User: A tyrosine on one of the target's helices has two binder phenylalanines resting against it. The target is a DUF5946 family protein from Paracoccaceae, and the binder is an 86-residue minibinder.

Target sequence: MSVCPGCLGRFADIEGPVHAYLKGSAGCWARFGQALALQYSDHRYWPTHQLLTDAYSLQHSPGDDLRARRSARVHLAALYAQIHLGQSEARLVALRKALSDPALADLPTVWPVPSVSIAEIDISEPARHLHSVERFARAVLSDWLDYHSIAAQLCKV

Starting binder: MDDDDEFLERAFSYIYKFAQSMIFLFFSDLDDEEFEEALRYLIRVIKKELKRDNVKDVESLFRFFKENRQKLFDIAEELDDDYPER

Co-folded model of the target and the binder:
Amino acid sequence: MSVCPGCLGRFADIEGPVHAYLKGSAGCWARFGQALALQYSDHRYWPTHQLLTDAYSLQHSPGDDLRARRSARVHLAALYAQIHLGQSEARLVALRKALSDPALADLPTVWPVPSVSIAEIDISEPARHLHSVERFARAVLSDWLDYHSIAAQLCKV
Amino acid sequence: MDDDDEFLERAFSYIYKFAQSMIFLFFSDLDDEEFEEALRYLIRVIKKELKRDNVKDVESLFRFFKENRQKLFDIAEELDDDYPER
């Protein structure tokens, strides 16, 4: 077992691929990949796909890398919009496109301490999976509480 | 609508959503035009891979995505190299 530097979760100590600019261990990335493979294998797992990807990406975006900081901006706003504003899939696509603008300010560089990891995602059956993703996403957004006013403002674009 | 039509619609929807999610996972800085270009490209590549692997039904599609997830992620990362100033 090793500790993921992005989320501080404990995962298998393996060699393998990682994301190009998101901060995380190969074990964490592999566990996230298992959750994605499950979601892509059966439409019943799909309804929380955007929550999962936005929450995971936000949680693993800390760092000085410009792309990671822009990723955090996009995923924070998208996660906030889903959880607090109940926005439609079409609106979330438009929002993500608008937030890609390099003229927009990057998020501050003080990152919250993560309270959960991808290990909390249940991969056994659809109903349990969906509930675990919602809990994970809400916990990640809660970790970013100091940024909620910024997130709300970003969702107005 | 017969079973073949329903399957084709469902498979297309999955391919579309899969490509879209890869864009949002690997690209956070594409404008509208770049997004649509990336989406069309990823859909085309995924379809090419599905044809090469002779994927013809939903169970085979699910198996393809499960077994090829990392390969598809690598394709998305390679696409990133094609956009200047990223």

Is a design with Phe62Leu, Gln70Glu and Glu77Ala predicted to bind more strongly?

Model: No, it is predicted to bind far more weakly. Every structure and effect here comes from computer modelling, not measurement. The binder's Phe62 lies against that tyrosine, target Tyr40, plus Ser41 and Asp42, while the other two positions hardly reach the target. Losing the ring is a plausible cause, but the variant has no reliable pose to examine. The starting binder remains the current lead.

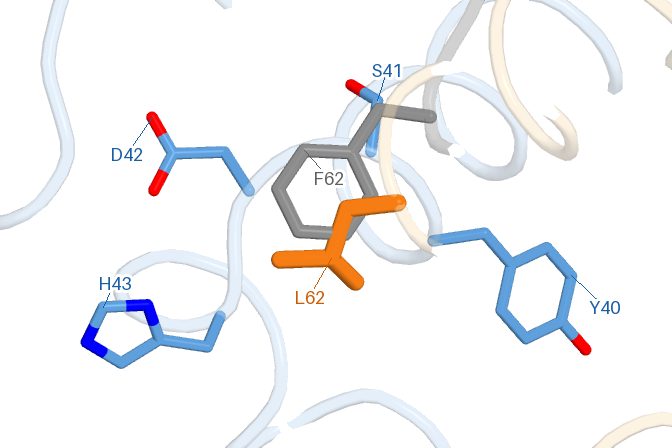
Phe62Leu near target Tyr40, Ser41 and Asp42, with the old side chain gray, the new one orange and target residues blue. These views use one predicted model apiece and draw its polar contacts as dashes; some don't hold up in repeat predictions, and the text doesn't count them.

User: Would one anticipate a drop in predicted binding with Ser28Pro?

Model: No, better binding is predicted. In the loop after the binder's first helix, serine touches only target Ser71, whereas proline also reaches Val74 and His75. Its ring probably adds nonpolar contact and steadies the loop. Binder Asp32 also gains a salt bridge to target Lys97. This becomes the current lead.

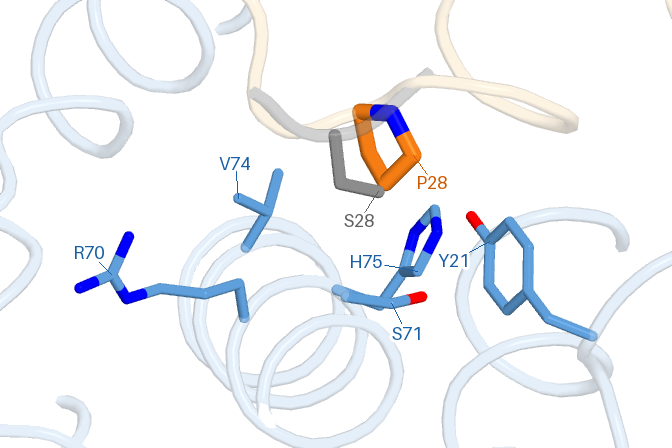
Ser28Pro beside target Ser71, Val74 and His75.

User: Do the predictions argue against Ser21Gly?

Model: Not necessarily; it is predicted to be neutral. This first-helix serine hydrogen-bonds to target Tyr40 and His49, while glycine merely grazes His49. Those bonds apparently add little, perhaps because water serves as well. The current lead stays.

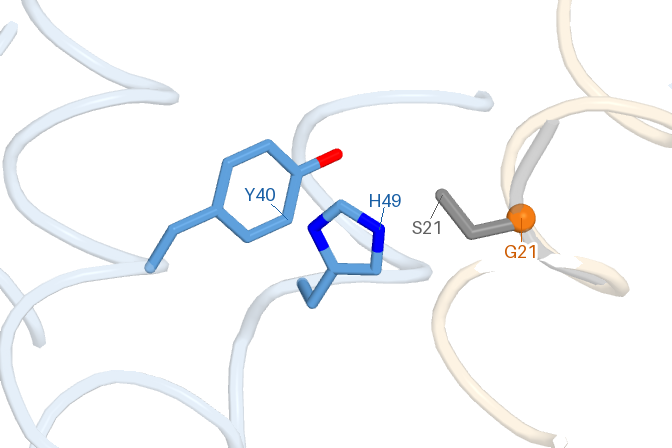
Ser21Gly with target Tyr40 and His49.

User: Is Phe65Glu expected to make a better binder?

Model: No, a far worse one is expected. Phe65, in the binder's third helix, packs against target Tyr40, and with glutamate no dependable pose emerges. A charged group is probably a poor partner for that aromatic surface. The replacement is dropped.

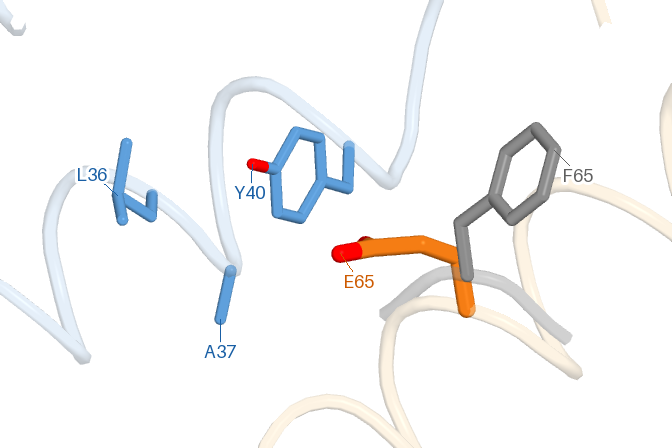
Phe65Glu, laid onto the earlier design's pose, near target Leu36, Ala37 and Tyr40.

User: True or false: Phe26Tyr strengthens predicted binding.

Model: False; predicted binding weakens. At the end of the binder's first helix, Phe26 contacts target His19 and Trp29, and its backbone hydrogen-bonds to Tyr21 and Arg67. Tyrosine loses Trp29 and the Tyr21 bond, suggesting that the hydroxyl fits poorly. Phenylalanine stays.

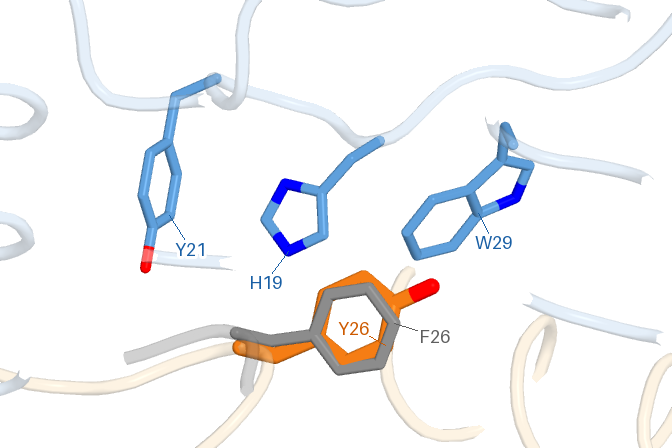
Phe26Tyr among target His19, Tyr21 and Trp29.

User: Would modelled binding be better or worse after Gln20Arg, Ser21Gly and Lys66Ser?

Model: Better, in the model. The binder's Gln20 only brushes target Val93; arginine packs against it and forms a salt bridge with Glu89. Binder Ser66 keeps lysine's contacts with target Ala37, Tyr40 and Ser41, adding a hydrogen bond to Ala37's backbone. Ser21Gly is neutral alone, so the other two are likelier contributors, though neither is isolated. All three enter the current lead.

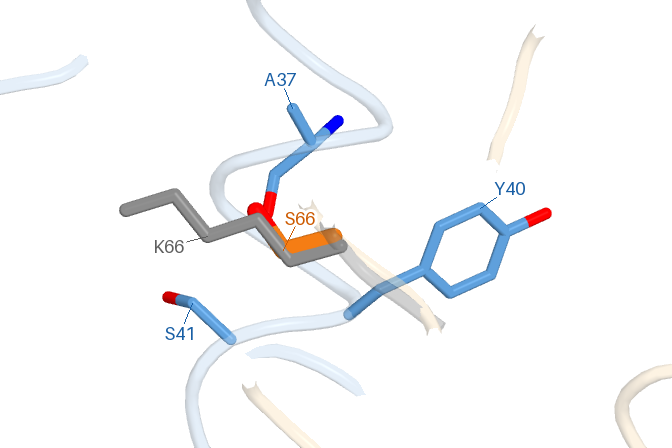
Lys66Ser beside target Ala37, Tyr40 and Ser41.

User: Is the Leu30Phe design predicted to bind more strongly?

Model: No, it appears comparable. In this binder loop, leucine skims target Lys97 and Ser100, and phenylalanine skims Arg96 and Ser100. The larger side chain seems to find nothing to fill, and is not kept.

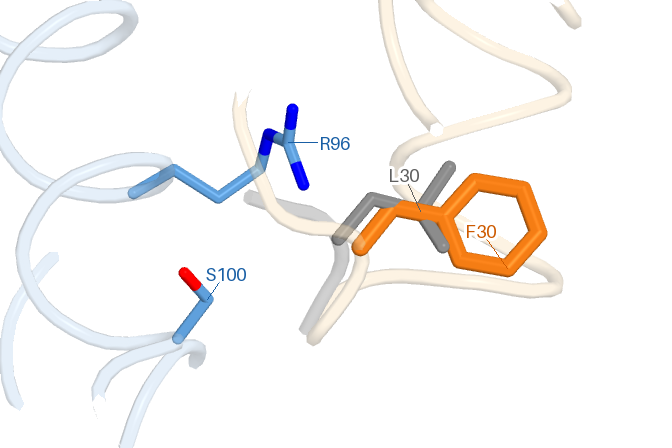
Leu30Phe near target Arg96 and Ser100.

User: Would one anticipate a drop in predicted binding with Phe18Leu and Phe62Gln?

Model: Yes, much weaker binding is predicted. Binder Leu18 still meets target Tyr40, as phenylalanine does. But Phe62 spans target Tyr40, Ser41, Asp42, His43 and Trp46, and glutamine retains only Ser41. That points to the lost ring at 62, without excluding a cost at 18. Both are discarded.

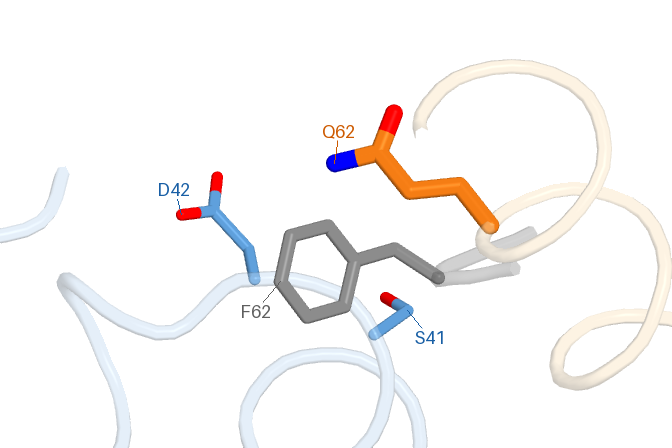
Phe62Gln near target Ser41 and Asp42, with the old binder laid onto the new pose.

User: Should Phe24Tyr with Arg63Lys be avoided?

Model: No, the pair boosts predicted binding. The binder's first-helix Phe24 lies against target Gln50, Val93 and Arg96. Tyrosine hydrogen-bonds to Gln50 and Asp54 and, though leaving Val93, also packs against Thr53, Val74 and His75. Polar partners for the hydroxyl probably explain the gain, since neither residue at binder position 63 makes lasting contact. Binder Arg20 loses its salt bridge, yet this becomes the current lead.

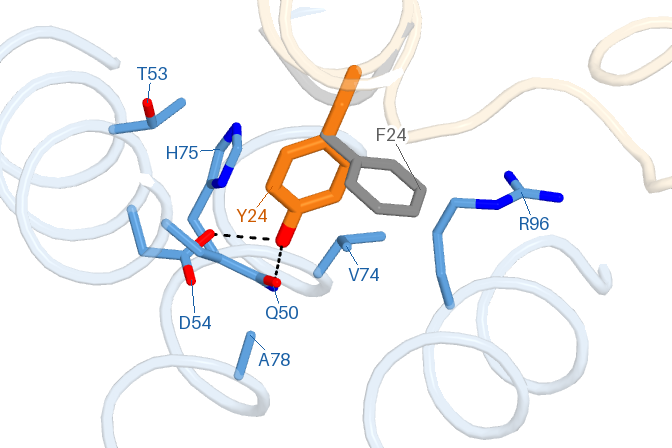
Phe24Tyr among target Gln50, Thr53, Asp54, Val74, His75 and Arg96.

User: Are Tyr14Arg, Phe18Ile and Glu77Gln expected to make a better binder?

Model: No, no real difference is expected. Binder position 14 goes from no steady contact to grazing target His43 and Trp46. Ile18 preserves packing against target Tyr40 and Trp46, and Gln77 preserves the hydrogen bond to target Ala20's backbone. Apparently neither the ring at 18 nor the charge at 77 is essential. The current lead stands.

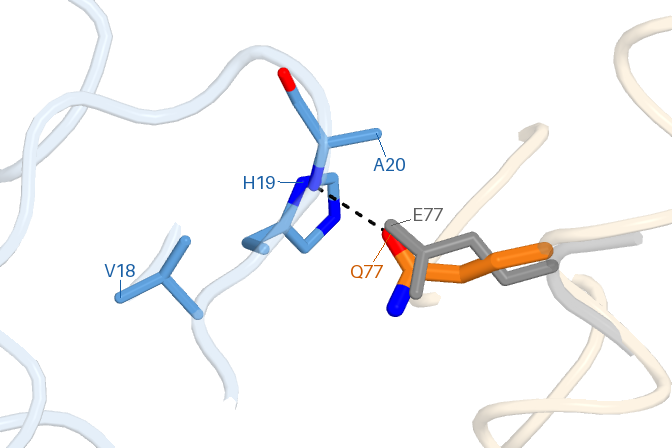
Glu77Gln beside target Val18, His19 and Ala20.

User: True or false: Phe26Val, Asp31Ser and Glu77Tyr strengthen predicted binding.

Model: False; it is predicted to weaken. Binder Val26 loses phenylalanine's contacts with target His19, Trp29 and Arg67, probably being too short to reach the first two. Binder Tyr77 touches target Ala20 without glutamate's hydrogen bond, and position 31 stays peripheral. Either loss could matter, and none of these is kept.

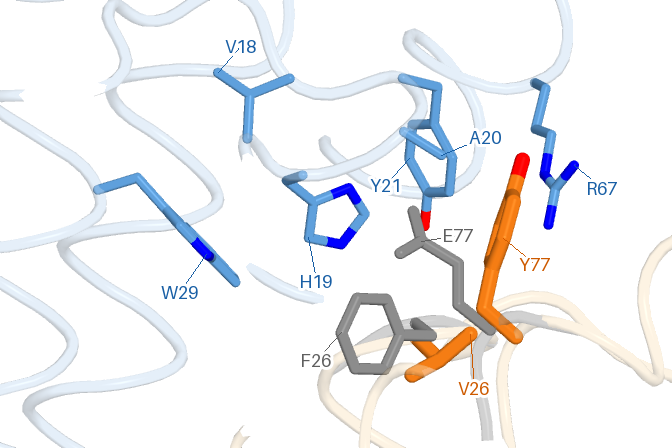
Phe26Val and Glu77Tyr near target His19, Ala20, Tyr21, Trp29 and Arg67.

User: Would modelled binding be better or worse after Tyr14Arg, Phe62Tyr and Phe65Leu?

Model: Neither; it should be similar. Binder position 14 has no steady contact either way. Tyr62 remains aromatic, keeping target Ser41 but losing His43. Leu65 still meets target Tyr40, which binder Phe73 now contacts too, possibly offsetting the smaller side chain. The current lead is unchanged.

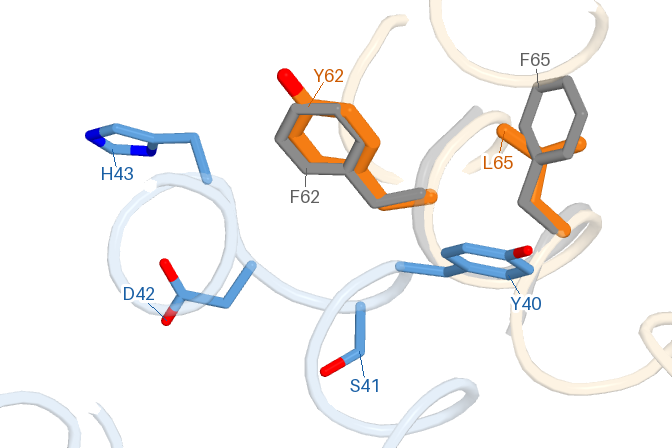
Phe62Tyr and Phe65Leu beside target Tyr40, Ser41, Asp42 and His43.

User: Is a design with Leu25Ile, Phe65Met and Arg86His predicted to bind more strongly?

Model: No, it is predicted to bind more weakly. The binder's Leu25 contacts target His19, Trp29, Phe32 and Thr53, with a backbone hydrogen bond to His19. Isoleucine, branching nearer the backbone, keeps only Phe32 and Thr53. Binder Met65 scarcely reaches target Tyr40. At the binder's tail, His86 swaps a like-charge encounter with target Arg67 for a hydrogen bond, but the packing losses seem to outweigh that. The design is set aside.

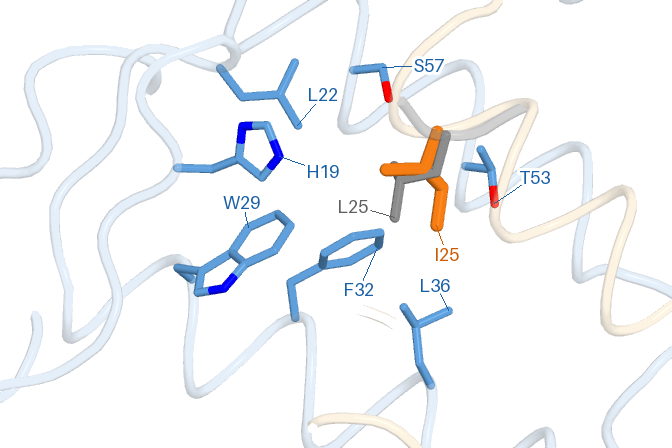
Leu25Ile among target His19, Trp29, Phe32 and Thr53.

User: Would one anticipate a drop in predicted binding with Pro28Gln, Arg69Glu and Gln70Arg?

Model: Yes, far weaker binding is predicted. Binder Gln28 gains hydrogen bonds to target Tyr21, Ser57 and His75, but gives up proline's contacts with Val74 and Arg96. In the binder's third helix, Arg69 hydrogen-bonds to target Gly33's backbone and lies along Leu36, Ala37 and Tyr40; glutamate retains only Tyr40. Binder Arg70 loses glutamine's contacts with target Pro17 and Trp29. Blame cannot be divided among the three, and the current lead stays.

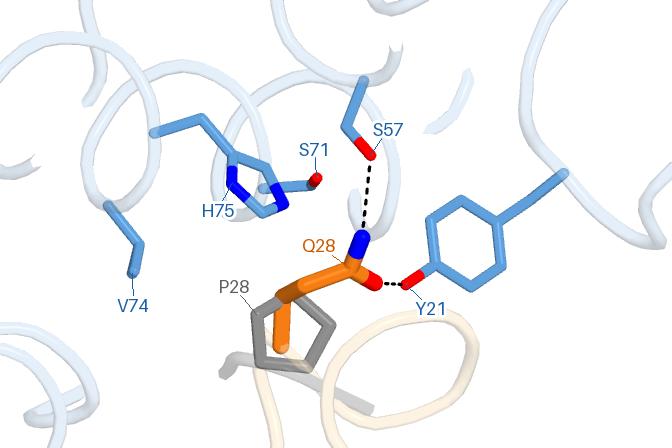
Pro28Gln among target Tyr21, Ser57, Ser71, Val74 and His75.

User: Do the predictions argue against Phe65Leu with Pro84Asp?

Model: Yes, predicted binding drops. Here binder Leu65 only grazes target Tyr40, where phenylalanine packs. In the binder's tail, Pro84 has no steady contact and aspartate just brushes target Arg67. Leucine is tolerated alongside Tyr62, so its effect may depend on its neighbors, or Asp84 may carry a cost. Neither is adopted.

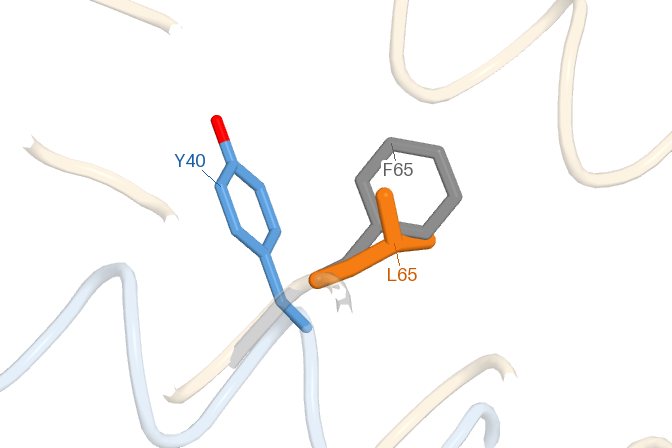
Phe65Leu beside target Tyr40.

User: Is Phe73Leu expected to make a better binder?

Model: No, a worse one is expected. Phe73, in the binder's third helix, rests on target Trp29 and Leu36, whereas leucine hardly reaches Leu36 and misses Trp29. Nearby binder Gln70 also loses its hydrogen bond to Trp29. The larger ring seems needed to bridge the gap, so it stays.

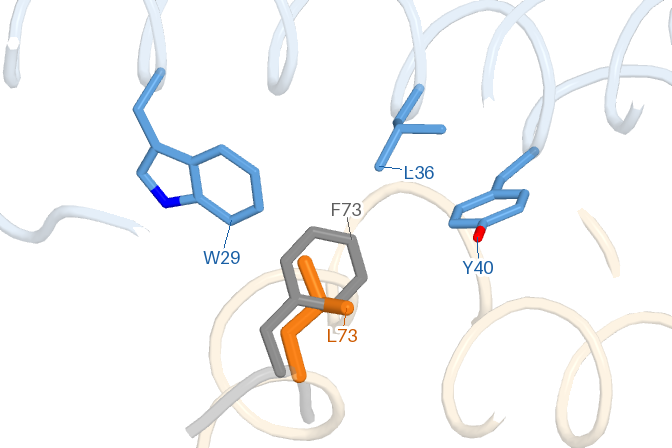
Phe73Leu near target Trp29, Leu36 and Tyr40.

User: True or false: Arg69His with Asp81Lys strengthens predicted binding.

Model: False; predicted binding is essentially unchanged. Binder His69 keeps arginine's hydrogen bond to target Gly33's backbone and its Tyr40 contact, while losing Leu36 and Ala37. Position 81 has no steady contact either way. Donating a hydrogen bond, which glutamate cannot do, may matter more at 69 than length. The current lead stays.

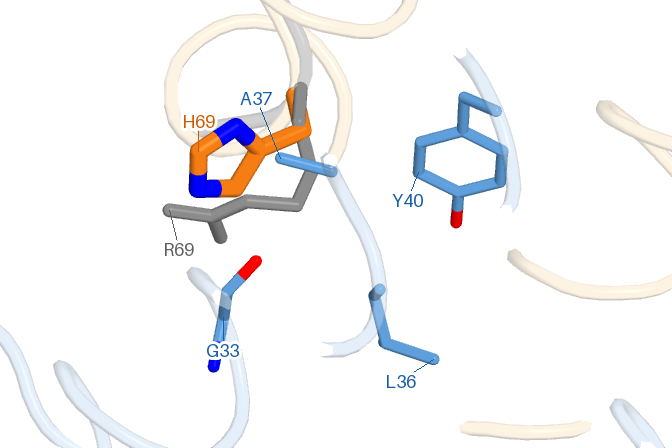
Arg69His beside target Gly33, Leu36, Ala37 and Tyr40.

User: Which design comes out best overall?

Model: The one carrying Gln20Arg, Ser21Gly, Phe24Tyr, Ser28Pro, Arg63Lys and Lys66Ser. It is predicted to bind far better than the starting binder, with a confidently modelled interface.

Final binder: MDDDDEFLERAFSYIYKFARGMIYLFFPDLDDEEFEEALRYLIRVIKKELKRDNVKDVESLFKFFSENRQKLFDIAEELDDDYPER

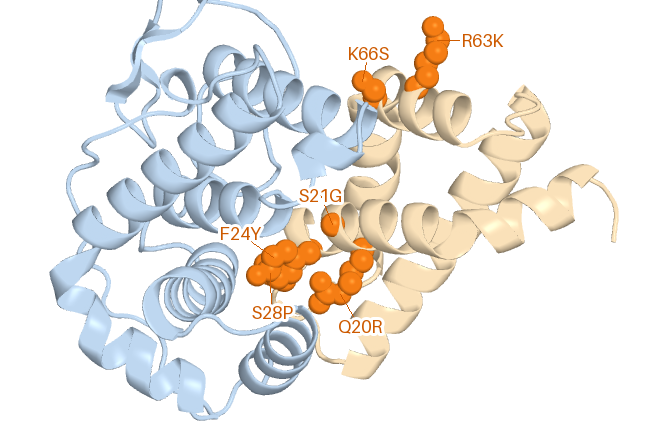
The final complex, with the target pale blue, the binder pale orange and side chains that differ from the start as orange spheres.

User: What does this target want from a binder?

Model: The predictions favor nonpolar packing around target Trp29 and Tyr40. Near Trp29, that means binder Leu25, Phe26 and Phe73. Near Tyr40, it means an aromatic ring at binder position 62, preferably phenylalanine at 65, and a hydrophobic residue at 18, although much of this evidence comes from combined replacements.

They also favor binder Pro28 against target Val74 and His75, and polar groups with partners: binder Tyr24 for target Gln50 and Asp54, and hydrogen-bond donors at 69 and perhaps 77 for the target's backbone. Binder positions 14, 21, 30 and 81 look tolerant of the changes tried.

What the predictions disfavor is a negative charge at binder position 65, a hydroxyl on the ring at 26, a smaller side chain at 73, and designs that give up the ring at 26 or 62.